Design review of a minibinder against a Cuniculiplasma thioesterase domain-containing protein

The starting design is a 70-residue minibinder that lays two helices across a sheet of its target, a thioesterase domain-containing protein from Cuniculiplasma. All structures and effects reported here are computed predictions, not measurements.

Target sequence: MSPESRLRTLIESDNFMKNFKIEILSEKNGEVKLKIILEDRFMRMGDVVNGGIIAGLFDISGALSVFTIPDVFNAFTLSLNVTFLTPLTGDYCIITSRVNREGGRHAFIEMSIDDQSDNTVATAHGIWAISR

Starting binder sequence: SLSERITRALQALQARLYERLVELDEQQEEDPGNEELDAEFAEVLAVYNAVSAELQIRQAEKAAENGVFF

The predicted pose of the binder on its target:
């Protein structure tokens, strides 16, 4: 199964990920780029995306990039550190996640979310445990 | 301010803890099954997560003072 096909299968089958309209824009060189459609139900007071949604999107994109690593059976989030820079608004966002370092037992992931105007609204880095 | 200096110190500590986690992962790869390395990784990770949580609290408090909420 190709990496793109594997990621699409994960998105469609995962109980959390299927709550989002996720388009895989690219997957290459240890990097996954996603387009996420922003829906009214994600908004808090002031018509900005809730920070919890942003954190959840980082957890999703980080996990997807870990599953691009060969021979990964399962992955568990050990750490997810989110930096909120500006509020997220608009109709969609772009998430870029990249495997910064792959070890035998852990993956170190760097991530960012850009709004539709190409402004970075949040960044994150995380650590996943890998089972093979 | 004191609060800003504490934040910068916590950010520096967070960065060093992250680097240590990378080093320990490399050592674990070269010495699989080393229980002392596994224990150290878990301990450093716990401190890294605690420092990260404190930094997120400080970010949220600063944003709220400026009328920005996430």
């Amino acid at each position: 199964m190709s990496p793109e096909s594997r990621l699409r299968t994960l998105i469609e089958s995962d109980n959390f990920m299927k709550n989002f309209k996720i388009e895989i824009l690219s997957e290459k060189n240890g990097e996954v780029k996603l387009k996420i459609i922003l829906e009214d139900r994600f908004m808090r007071m002031g018509d900005v995306v809730n920070g919890g949604i942003i954190a959840g999107l980082f957890d999703i994109s980080g996990a997807l990039s870990v599953f691009t690593i060969p021979d990964v059976f399962n992955a568990f989030t050990l750490s997810l550190n989110v930096t909120f820079l500006t509020p997220l608004t608009g109709d969609y966002c772009i998430i870029t996640s990249r495997v910064n370092r792959e070890g035998g037992r852990h993956a170190f992931i760097e991530m960012s979310i850009d709004d539709q105007s190409d402004n970075t609204v949040a960044t994150a880095h995380g650590i996943w445990a890998i089972s093979r | 301010s004191l609060s800003e200096r504490i934040t910068r110190a916590l950010q520096a500590l967070q960065a060093r803890l992250y680097e240590r986690l990378v080093e320990l992962d490399e050592q674990q790869e070269e010495d699989p099954g080393n229980e002392e390395l596994d224990a150290e990784f878990a301990e450093v990770l716990a401190v890294y997560n605690a420092v990260s949580a404190e930094l997120q609290i400080r970010q949220a408090e600063k944003a709220a003072e400026n009328g920005v909420f996430f």

On the binder's first helix, Tyr18, Leu21 and Val22 gather around target Phe108, while Asp25 and Glu26 pair with target Arg101. The second helix follows the target strand from Leu78 to Phe84, and the binder's last residue, Phe70, rests on target Phe84, Thr86 and Pro87. Substitutions are always in the binder, and each mutant is built on the running best, initially this design.

1. Consider p.Val22Ile, where the valine sits against target Arg101 and Phe108. Relative to the running best, predicted affinity is neither raised nor lowered, and the mutant is set aside. Isoleucine keeps both contacts, although binder Tyr48 loses its hydrogen bond to target His125. The site appears to accept a slightly larger branched side chain.

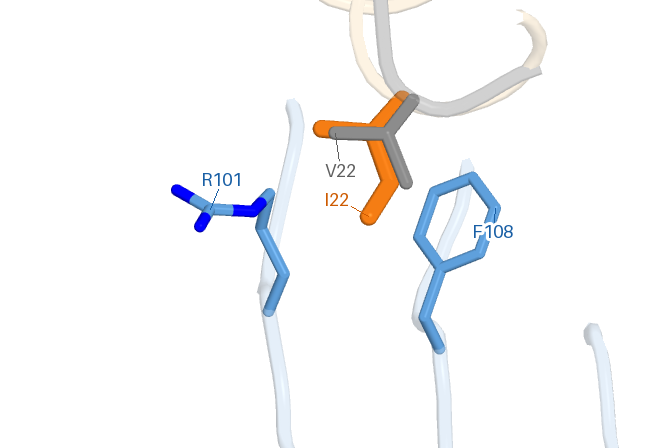
The p.Val22Ile substitution beside target Arg101 and Phe108, with the old side chain gray, the new one orange and target residues blue. Each close-up shows one of several predicted models, with close polar atoms joined by dashes; the discussion ignores those that don't recur across predictions.

2. Here p.Val22Met/p.Leu45Pro is examined. Val22 touches target Arg101 and Phe108, and Leu45, in the second helix, touches target Leu78. Predicted binding is greatly diminished, and the pair is dropped. No reliable placement emerges. Proline inside a helix is the natural suspect because it breaks backbone hydrogen bonding, but methionine may contribute too.

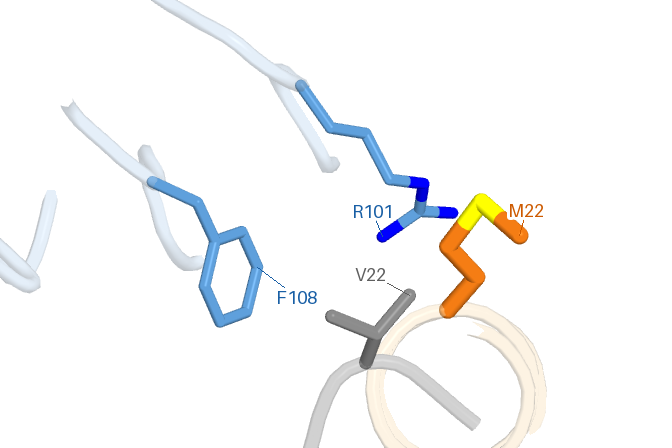
The p.Val22Met substitution with target Arg101 and Phe108.

3. The p.Val22Asn/p.Gln59Met change replaces the same valine and a second-helix glutamine that lies against target Thr83 and Phe84, hydrogen bonding to the Phe84 backbone. It hurts predicted binding and is not kept. The pose becomes uncertain. Asparagine brings polarity to a nonpolar contact, and methionine cannot replace the glutamine's hydrogen bond, so either could be responsible.

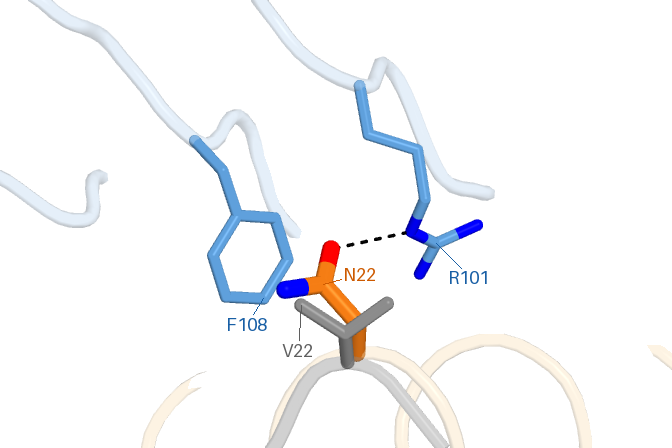
The p.Val22Asn substitution with target Arg101 and Phe108.

4. Consider p.Glu26Met, which replaces a salt-bridge partner of target Arg101. Predicted affinity stays about level, and the running best stands. Methionine finds no stable contact. Binder Asp25 also loses its bridge to Arg101, and binder Tyr18 and Tyr48 lose their contacts with target His125. These interactions seem dispensable in the starting design.

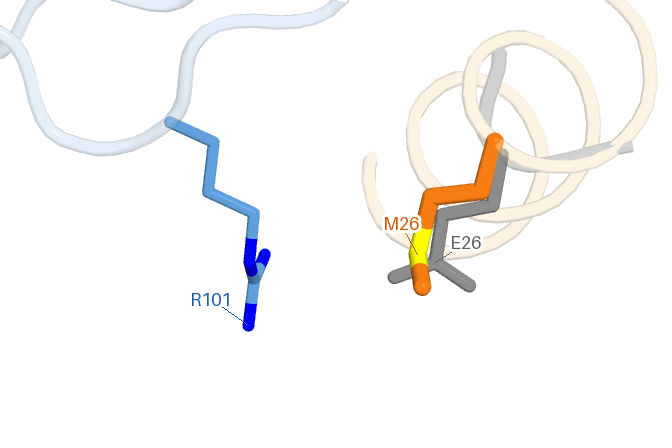
The p.Glu26Met substitution with target Arg101.

5. Here p.Leu21Met is examined, at a first-helix leucine resting on target Phe108. Modelled binding is essentially unaffected, so leucine stays. Methionine reaches target Ile127 as well as Phe108, and binder Asp25 gains contacts along the target's Gly103 to Arg105 loop, while binder Tyr18 leaves target His125. The gains and the loss may offset each other.

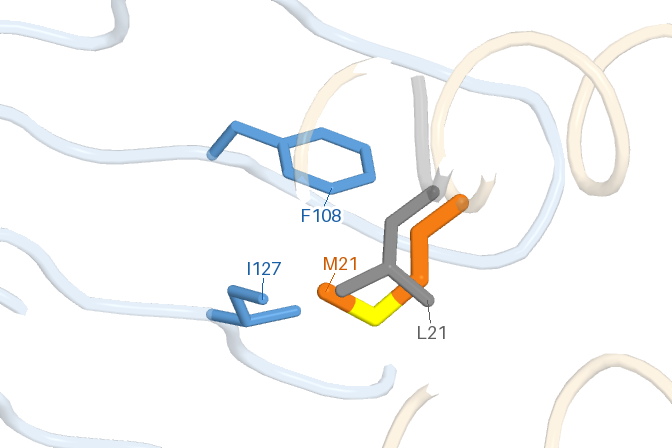
The p.Leu21Met substitution with target Phe108 and Ile127.

6. The p.Gln14Glu/p.Ser52Val/p.Phe69His change spans both helices and the tail. Gln14 grazes target Asn81, Ser52 sits against it, and Phe69 brushes target Arg44 and Val48. The change helps predicted binding and becomes the running best. Glu14 hydrogen bonds to target Asn81 and His125, Val52 keeps the Asn81 contact, and His69 remains peripheral. The new hydrogen bonds are a plausible cause, though no substitution is tested alone.

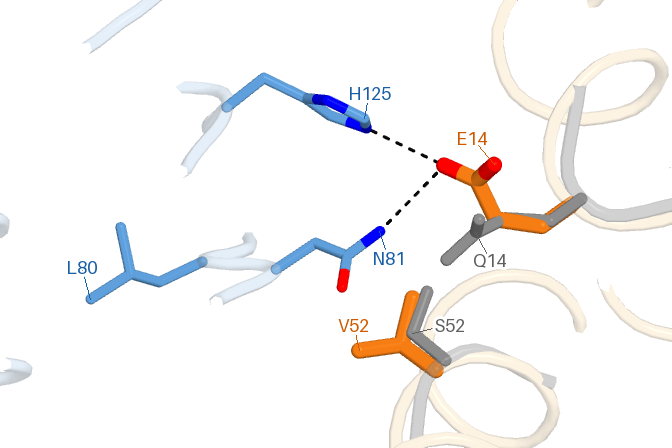
The p.Gln14Glu and p.Ser52Val substitutions with target Leu80, Asn81 and His125.

7. Consider p.Phe41Tyr, at a second-helix ring lying against target His106. Relative to the running best, predicted affinity is lowered, and phenylalanine is retained. Tyrosine still meets His106, and binder Tyr18 gains a hydrogen bond to target Glu110, but binder Leu21 comes off target Phe108. The added hydroxyl may disturb the neighbouring nonpolar packing.

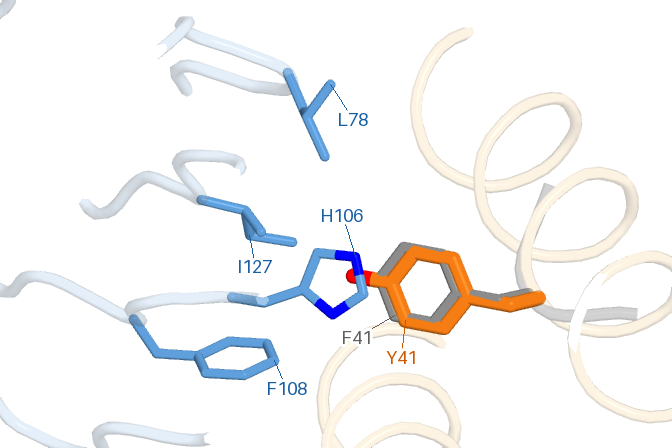
The p.Phe41Tyr substitution with target Leu78, His106, Phe108 and Ile127.

8. Here p.Gln28Trp/p.Val68Ile is examined. Gln28, in the first helix, skims target Arg105 and His106, while Val68, in the tail, contacts target Pro87. Predicted binding is about unchanged, and neither is adopted. Tryptophan settles against target Gly104 and Arg105, whereas isoleucine loosens the Pro87 contact. The effects may cancel, or both positions may matter little.

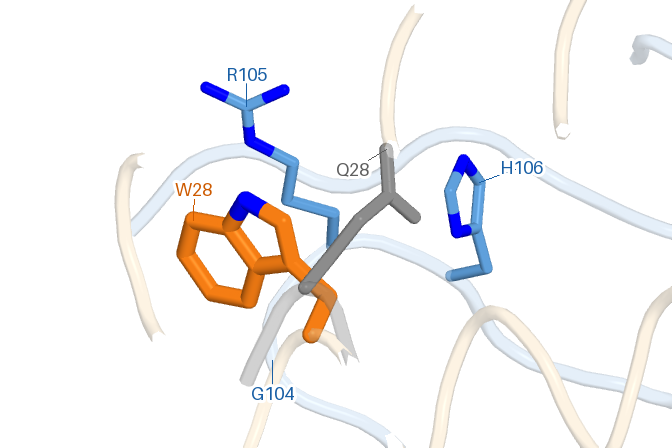
The p.Gln28Trp substitution with target Gly104, Arg105 and His106.

9. The p.Glu29Gln/p.Phe41Ala change involves a glutamate that pairs with target Arg101 in the running best, and the ring against target His106. It hurts computed binding and is discarded. The binder cannot be placed with confidence. Losing the charge and losing most of a large nonpolar side chain are both credible causes.

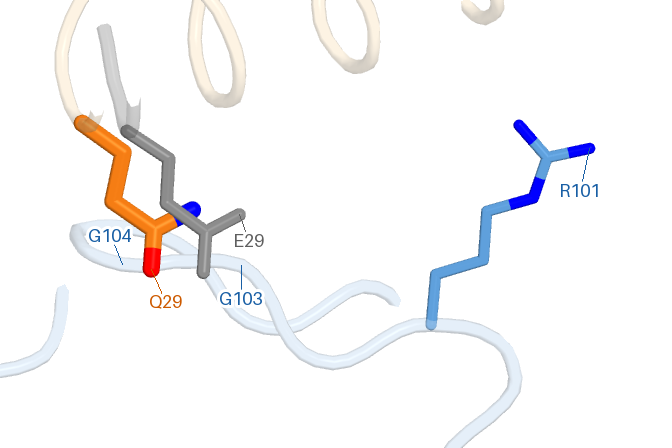
The p.Glu29Gln substitution with target Arg101, Gly103 and Gly104.

10. Consider p.Glu14His/p.Tyr18Met/p.Phe41Met. Glu14 hydrogen bonds to target Asn81 and His125, Tyr18 covers target Phe108 and His125, and Phe41 meets target His106. Predicted affinity falls sharply, and the running best stands. No dependable pose remains. Exchanging aromatic rings for flexible chains while removing the carboxylate probably weakens several supports at once.

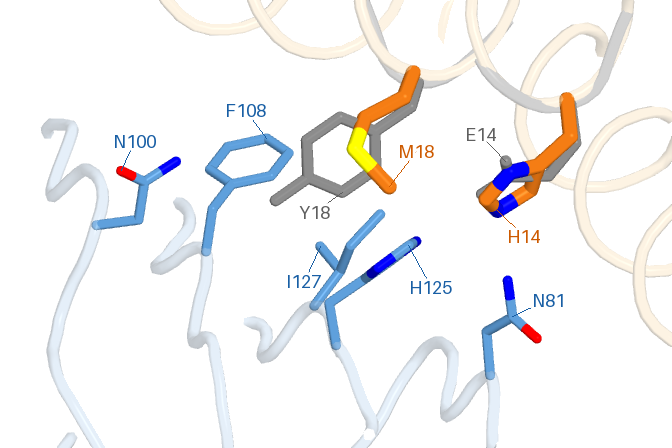
The p.Tyr18Met and p.Glu14His substitutions, laid onto the earlier design's pose, with target Asn81, Phe108, His125 and Ile127.

11. Here p.Asp25Asn/p.Val52Ser/p.Phe70Tyr is examined. Asp25 pairs with target Arg101, hydrogen bonds to His106 and touches Phe108; Val52 meets target Asn81, and Phe70 meets target Phe84. Predicted binding is diminished, and the mutant is left behind. Asn25 loses only the salt bridge, Ser52 adds a hydrogen bond to Asn81, and Tyr70 adds target Thr86. Binder Glu29 gains a hydrogen bond to the target Gly104 backbone, but binder Glu14 loses its bond to target His125. The contacts single out no cause.

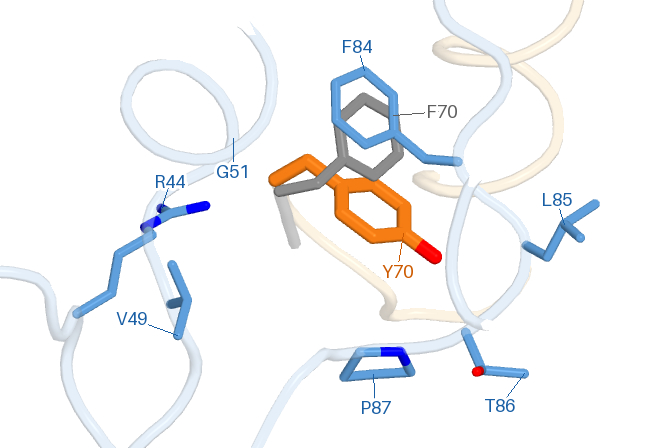
The p.Phe70Tyr substitution with target Arg44, Phe84, Thr86 and Pro87.

12. The p.Leu45Phe/p.Tyr48Phe change alters neighbouring turns of the second helix. Leu45 touches target Leu78, while Tyr48 lies on target Ser79 and hydrogen bonds to His125. It badly hurts predicted binding and is dropped. The pose is unreliable. Because the Tyr48 hydrogen bond disappears harmlessly in mutants 1 and 4, crowding by Phe45 seems the likelier explanation.

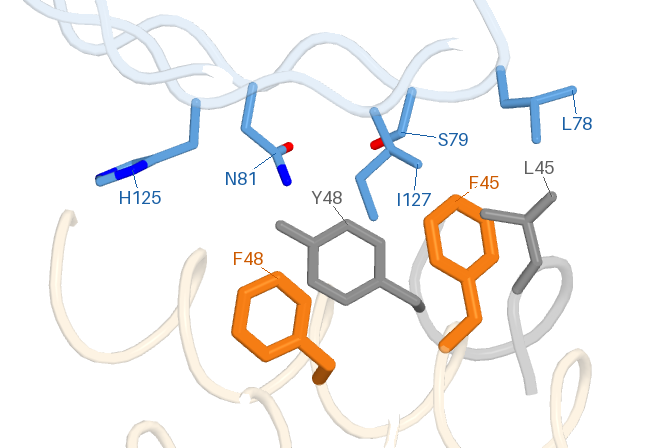
The p.Leu45Phe and p.Tyr48Phe substitutions with target Leu78, Ser79 and His125.

13. Consider p.Asp25Ser, at the aspartate that pairs with target Arg101, hydrogen bonds to His106 and touches Phe108. Predicted affinity is raised, making this the running best. Serine keeps the His106 and Phe108 interactions. Binder Glu19 now pairs with Arg101, and binder Tyr18 hydrogen bonds to target Glu110. A smaller polar group may fit better here, with the charge supplied from elsewhere.

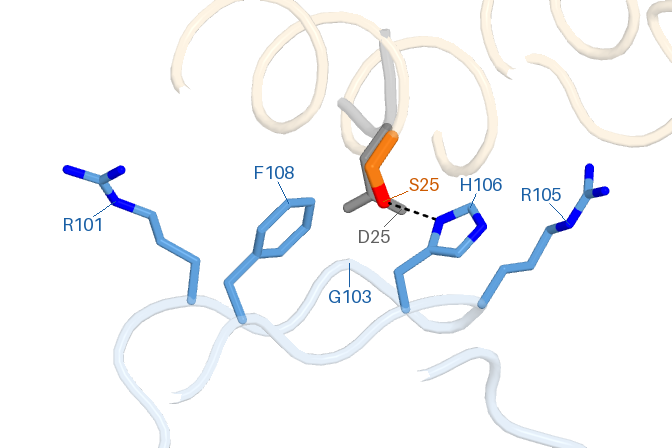
The p.Asp25Ser substitution with target Arg101, His106 and Phe108.

14. Here p.Leu21Ile/p.Val52Asn is examined, with Leu21 against target Phe108 and Val52 against target Asn81. Modelled binding is diminished, and neither is kept. Ile21 adds target Ile127, and Asn52 hydrogen bonds to Asn81. Binder Glu26 replaces Glu19 as the partner of target Arg101, and binder Tyr18 loses its bond to target Glu110. As in mutant 11, a polar residue at 52 accompanies a decline, hinting that valine suits the site better, though neither mutant isolates it.

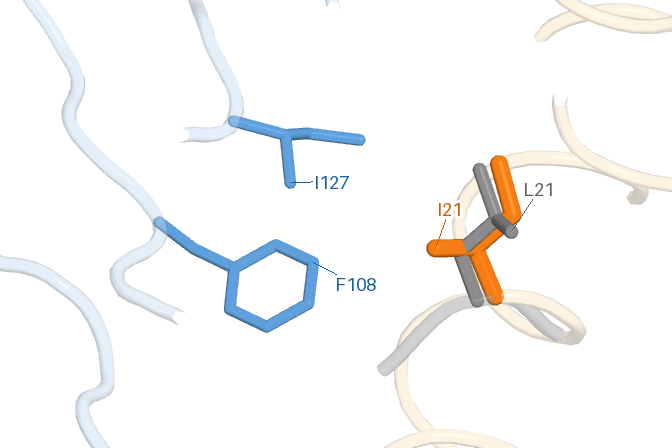
The p.Leu21Ile substitution with target Phe108 and Ile127.

15. The p.Glu29Asp change shortens a side chain that now rests on target Gly103. It helps predicted binding and is carried forward. Aspartate keeps that contact, pairs with target Arg101 and hydrogen bonds to the backbone of target Gly104 and Arg105. Binder Ser25 and Glu26 also engage Arg101, while the Glu19 bridge and the Tyr18 bond to target Glu110 lapse. The shorter chain seems to position its carboxylate well for this loop.

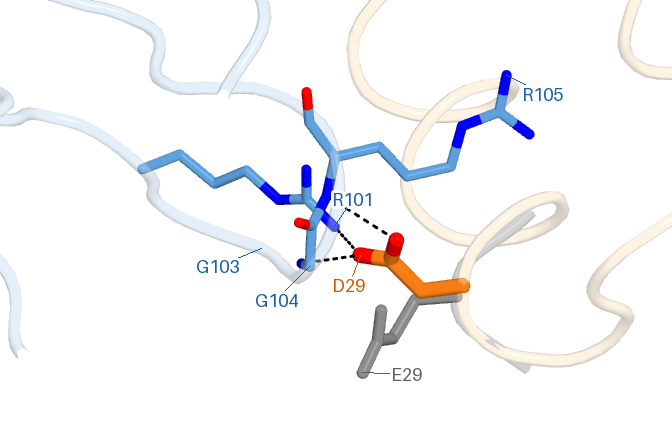
The p.Glu29Asp substitution with target Arg101, Gly103, Gly104 and Arg105.

16. Consider p.Tyr18Asn/p.Val52Tyr. Tyr18 spans target Phe108, His125 and Ile127, and Val52 meets target Asn81. Predicted affinity is greatly lowered, and the pair is discarded. Asn18 hardly reaches the tyrosine's partners, and binder Leu21 loses Ile127. Tyr52 adds packing and a backbone hydrogen bond at target Val82, and binder Tyr48 gains Asn81 and Ile127. These additions probably cannot replace the ring at 18, although bulk at 52 may itself be costly.

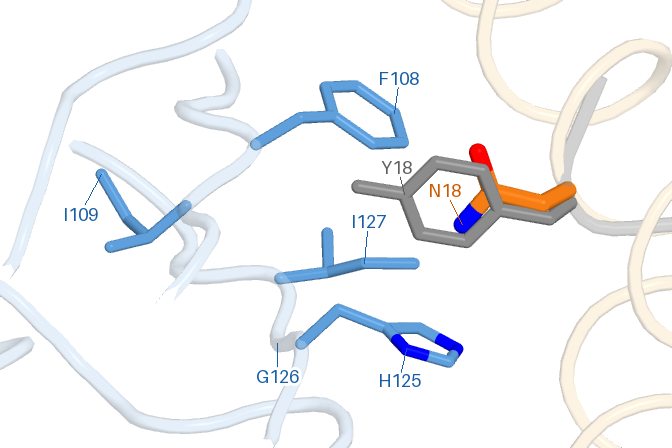
The p.Tyr18Asn substitution with target Phe108, His125 and Ile127.

17. Here p.Glu26Asp/p.Phe70Tyr is examined. Glu26 lies against target Arg101 and pairs with it, while Phe70 touches target Phe84, Thr86 and Pro87. Predicted binding is enhanced, and both join the running best. Asp26 keeps only the salt bridge, and Tyr70 gives up Pro87. Binder Ser25 and Asp29 release Arg101, and Asp29 also leaves target Gly103. These losses do not explain the gain.

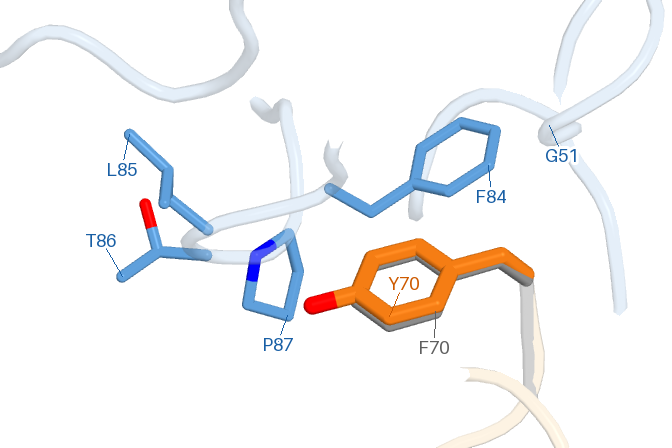
The p.Phe70Tyr substitution with target Phe84, Thr86 and Pro87.

18. The p.Val22Ile/p.Tyr48Leu change replaces the valine against target Arg101 and Phe108, and the tyrosine that lies on target Ser79 and hydrogen bonds to His125. It helps predicted binding and becomes the running best. Ile22 keeps both contacts, Leu48 only skims target Ser79 and Ile127, and binder Asn49 now packs against Ser79. A smaller residue at 48 may let the helix settle. Isoleucine alone is neutral in mutant 1, but that different background leaves the credit unresolved.

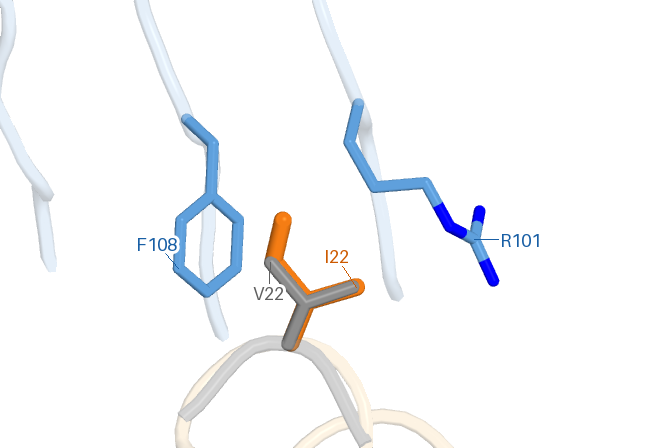
The p.Val22Ile substitution with target Arg101 and Phe108.

19. Consider p.Ser25Phe/p.Val52Arg/p.His69Asp. Ser25 hydrogen bonds to target His106 and touches Phe108, Val52 meets target Asn81, and His69 makes a backbone hydrogen bond with target Arg44. Predicted affinity drops steeply, and the mutant is not kept. No trustworthy pose is found. Large side chains at 25 and 52 may crowd the interface, though a contribution from Asp69 cannot be excluded.

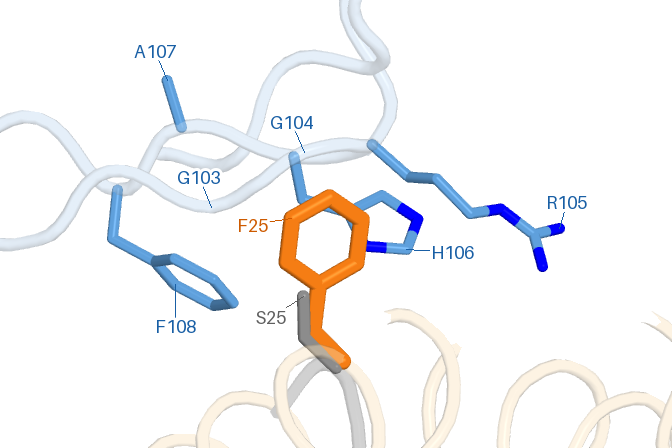
The p.Ser25Phe substitution, laid onto the earlier design's pose, with target Gly103, Arg105, His106 and Phe108.

The overall best is mutant 18, which carries p.Gln14Glu/p.Val22Ile/p.Asp25Ser/p.Glu26Asp/p.Glu29Asp/p.Tyr48Leu/p.Ser52Val/p.Phe69His/p.Phe70Tyr. It is predicted to bind far better than the starting design, with a confidently modelled interface.

Final binder sequence: SLSERITRALQALEARLYERLIELSDQQDEDPGNEELDAEFAEVLAVLNAVVAELQIRQAEKAAENGVHY

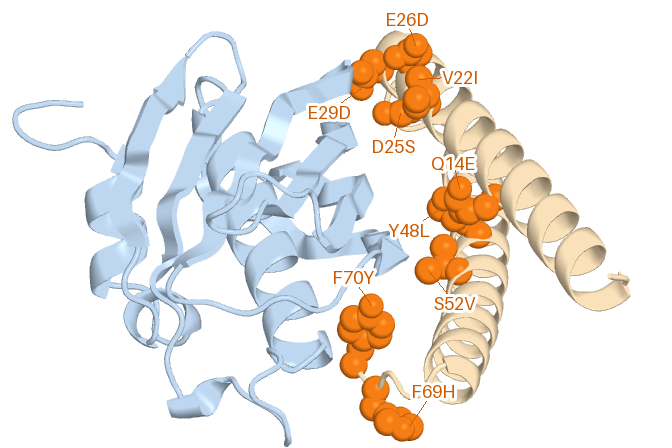
The whole final complex, with the target pale blue, the binder pale orange and side chains that differ from the start as orange spheres.

The predictions favor nonpolar cover over the target's sheet, with short polar side chains beside its loop. Binder Tyr18, Leu21 and Ile22 surround target Phe108, while binder Phe41 and Leu45 cover target Leu78, with Phe41 also against His106. At the loop, the best-supported choices, each tested alone, are binder Ser25, hydrogen bonding to target His106, and binder Asp29, bonding to the target Gly104 backbone. Binder Asp26 and Asp38 supply acidic partners for target Arg101 and Arg105.

Along the sheet's edge, the favored design uses binder Asn49 and Gln59 to hydrogen bond to the target backbone, and binder Glu14 to reach target Asn81 and His125. It has moderate aliphatic side chains at binder positions 48 and 52, and an aromatic ring at 70 against target Phe84.

The predictions disfavor tyrosine at binder position 41. Less certainly, because the evidence comes from combined substitutions, they argue against losing the ring at 18 or 41, proline or phenylalanine at 45, bulk at 25, and polar or large residues at 52. An added hydrogen bond or salt bridge is not enough to predict a gain on this target, where fit appears to matter more.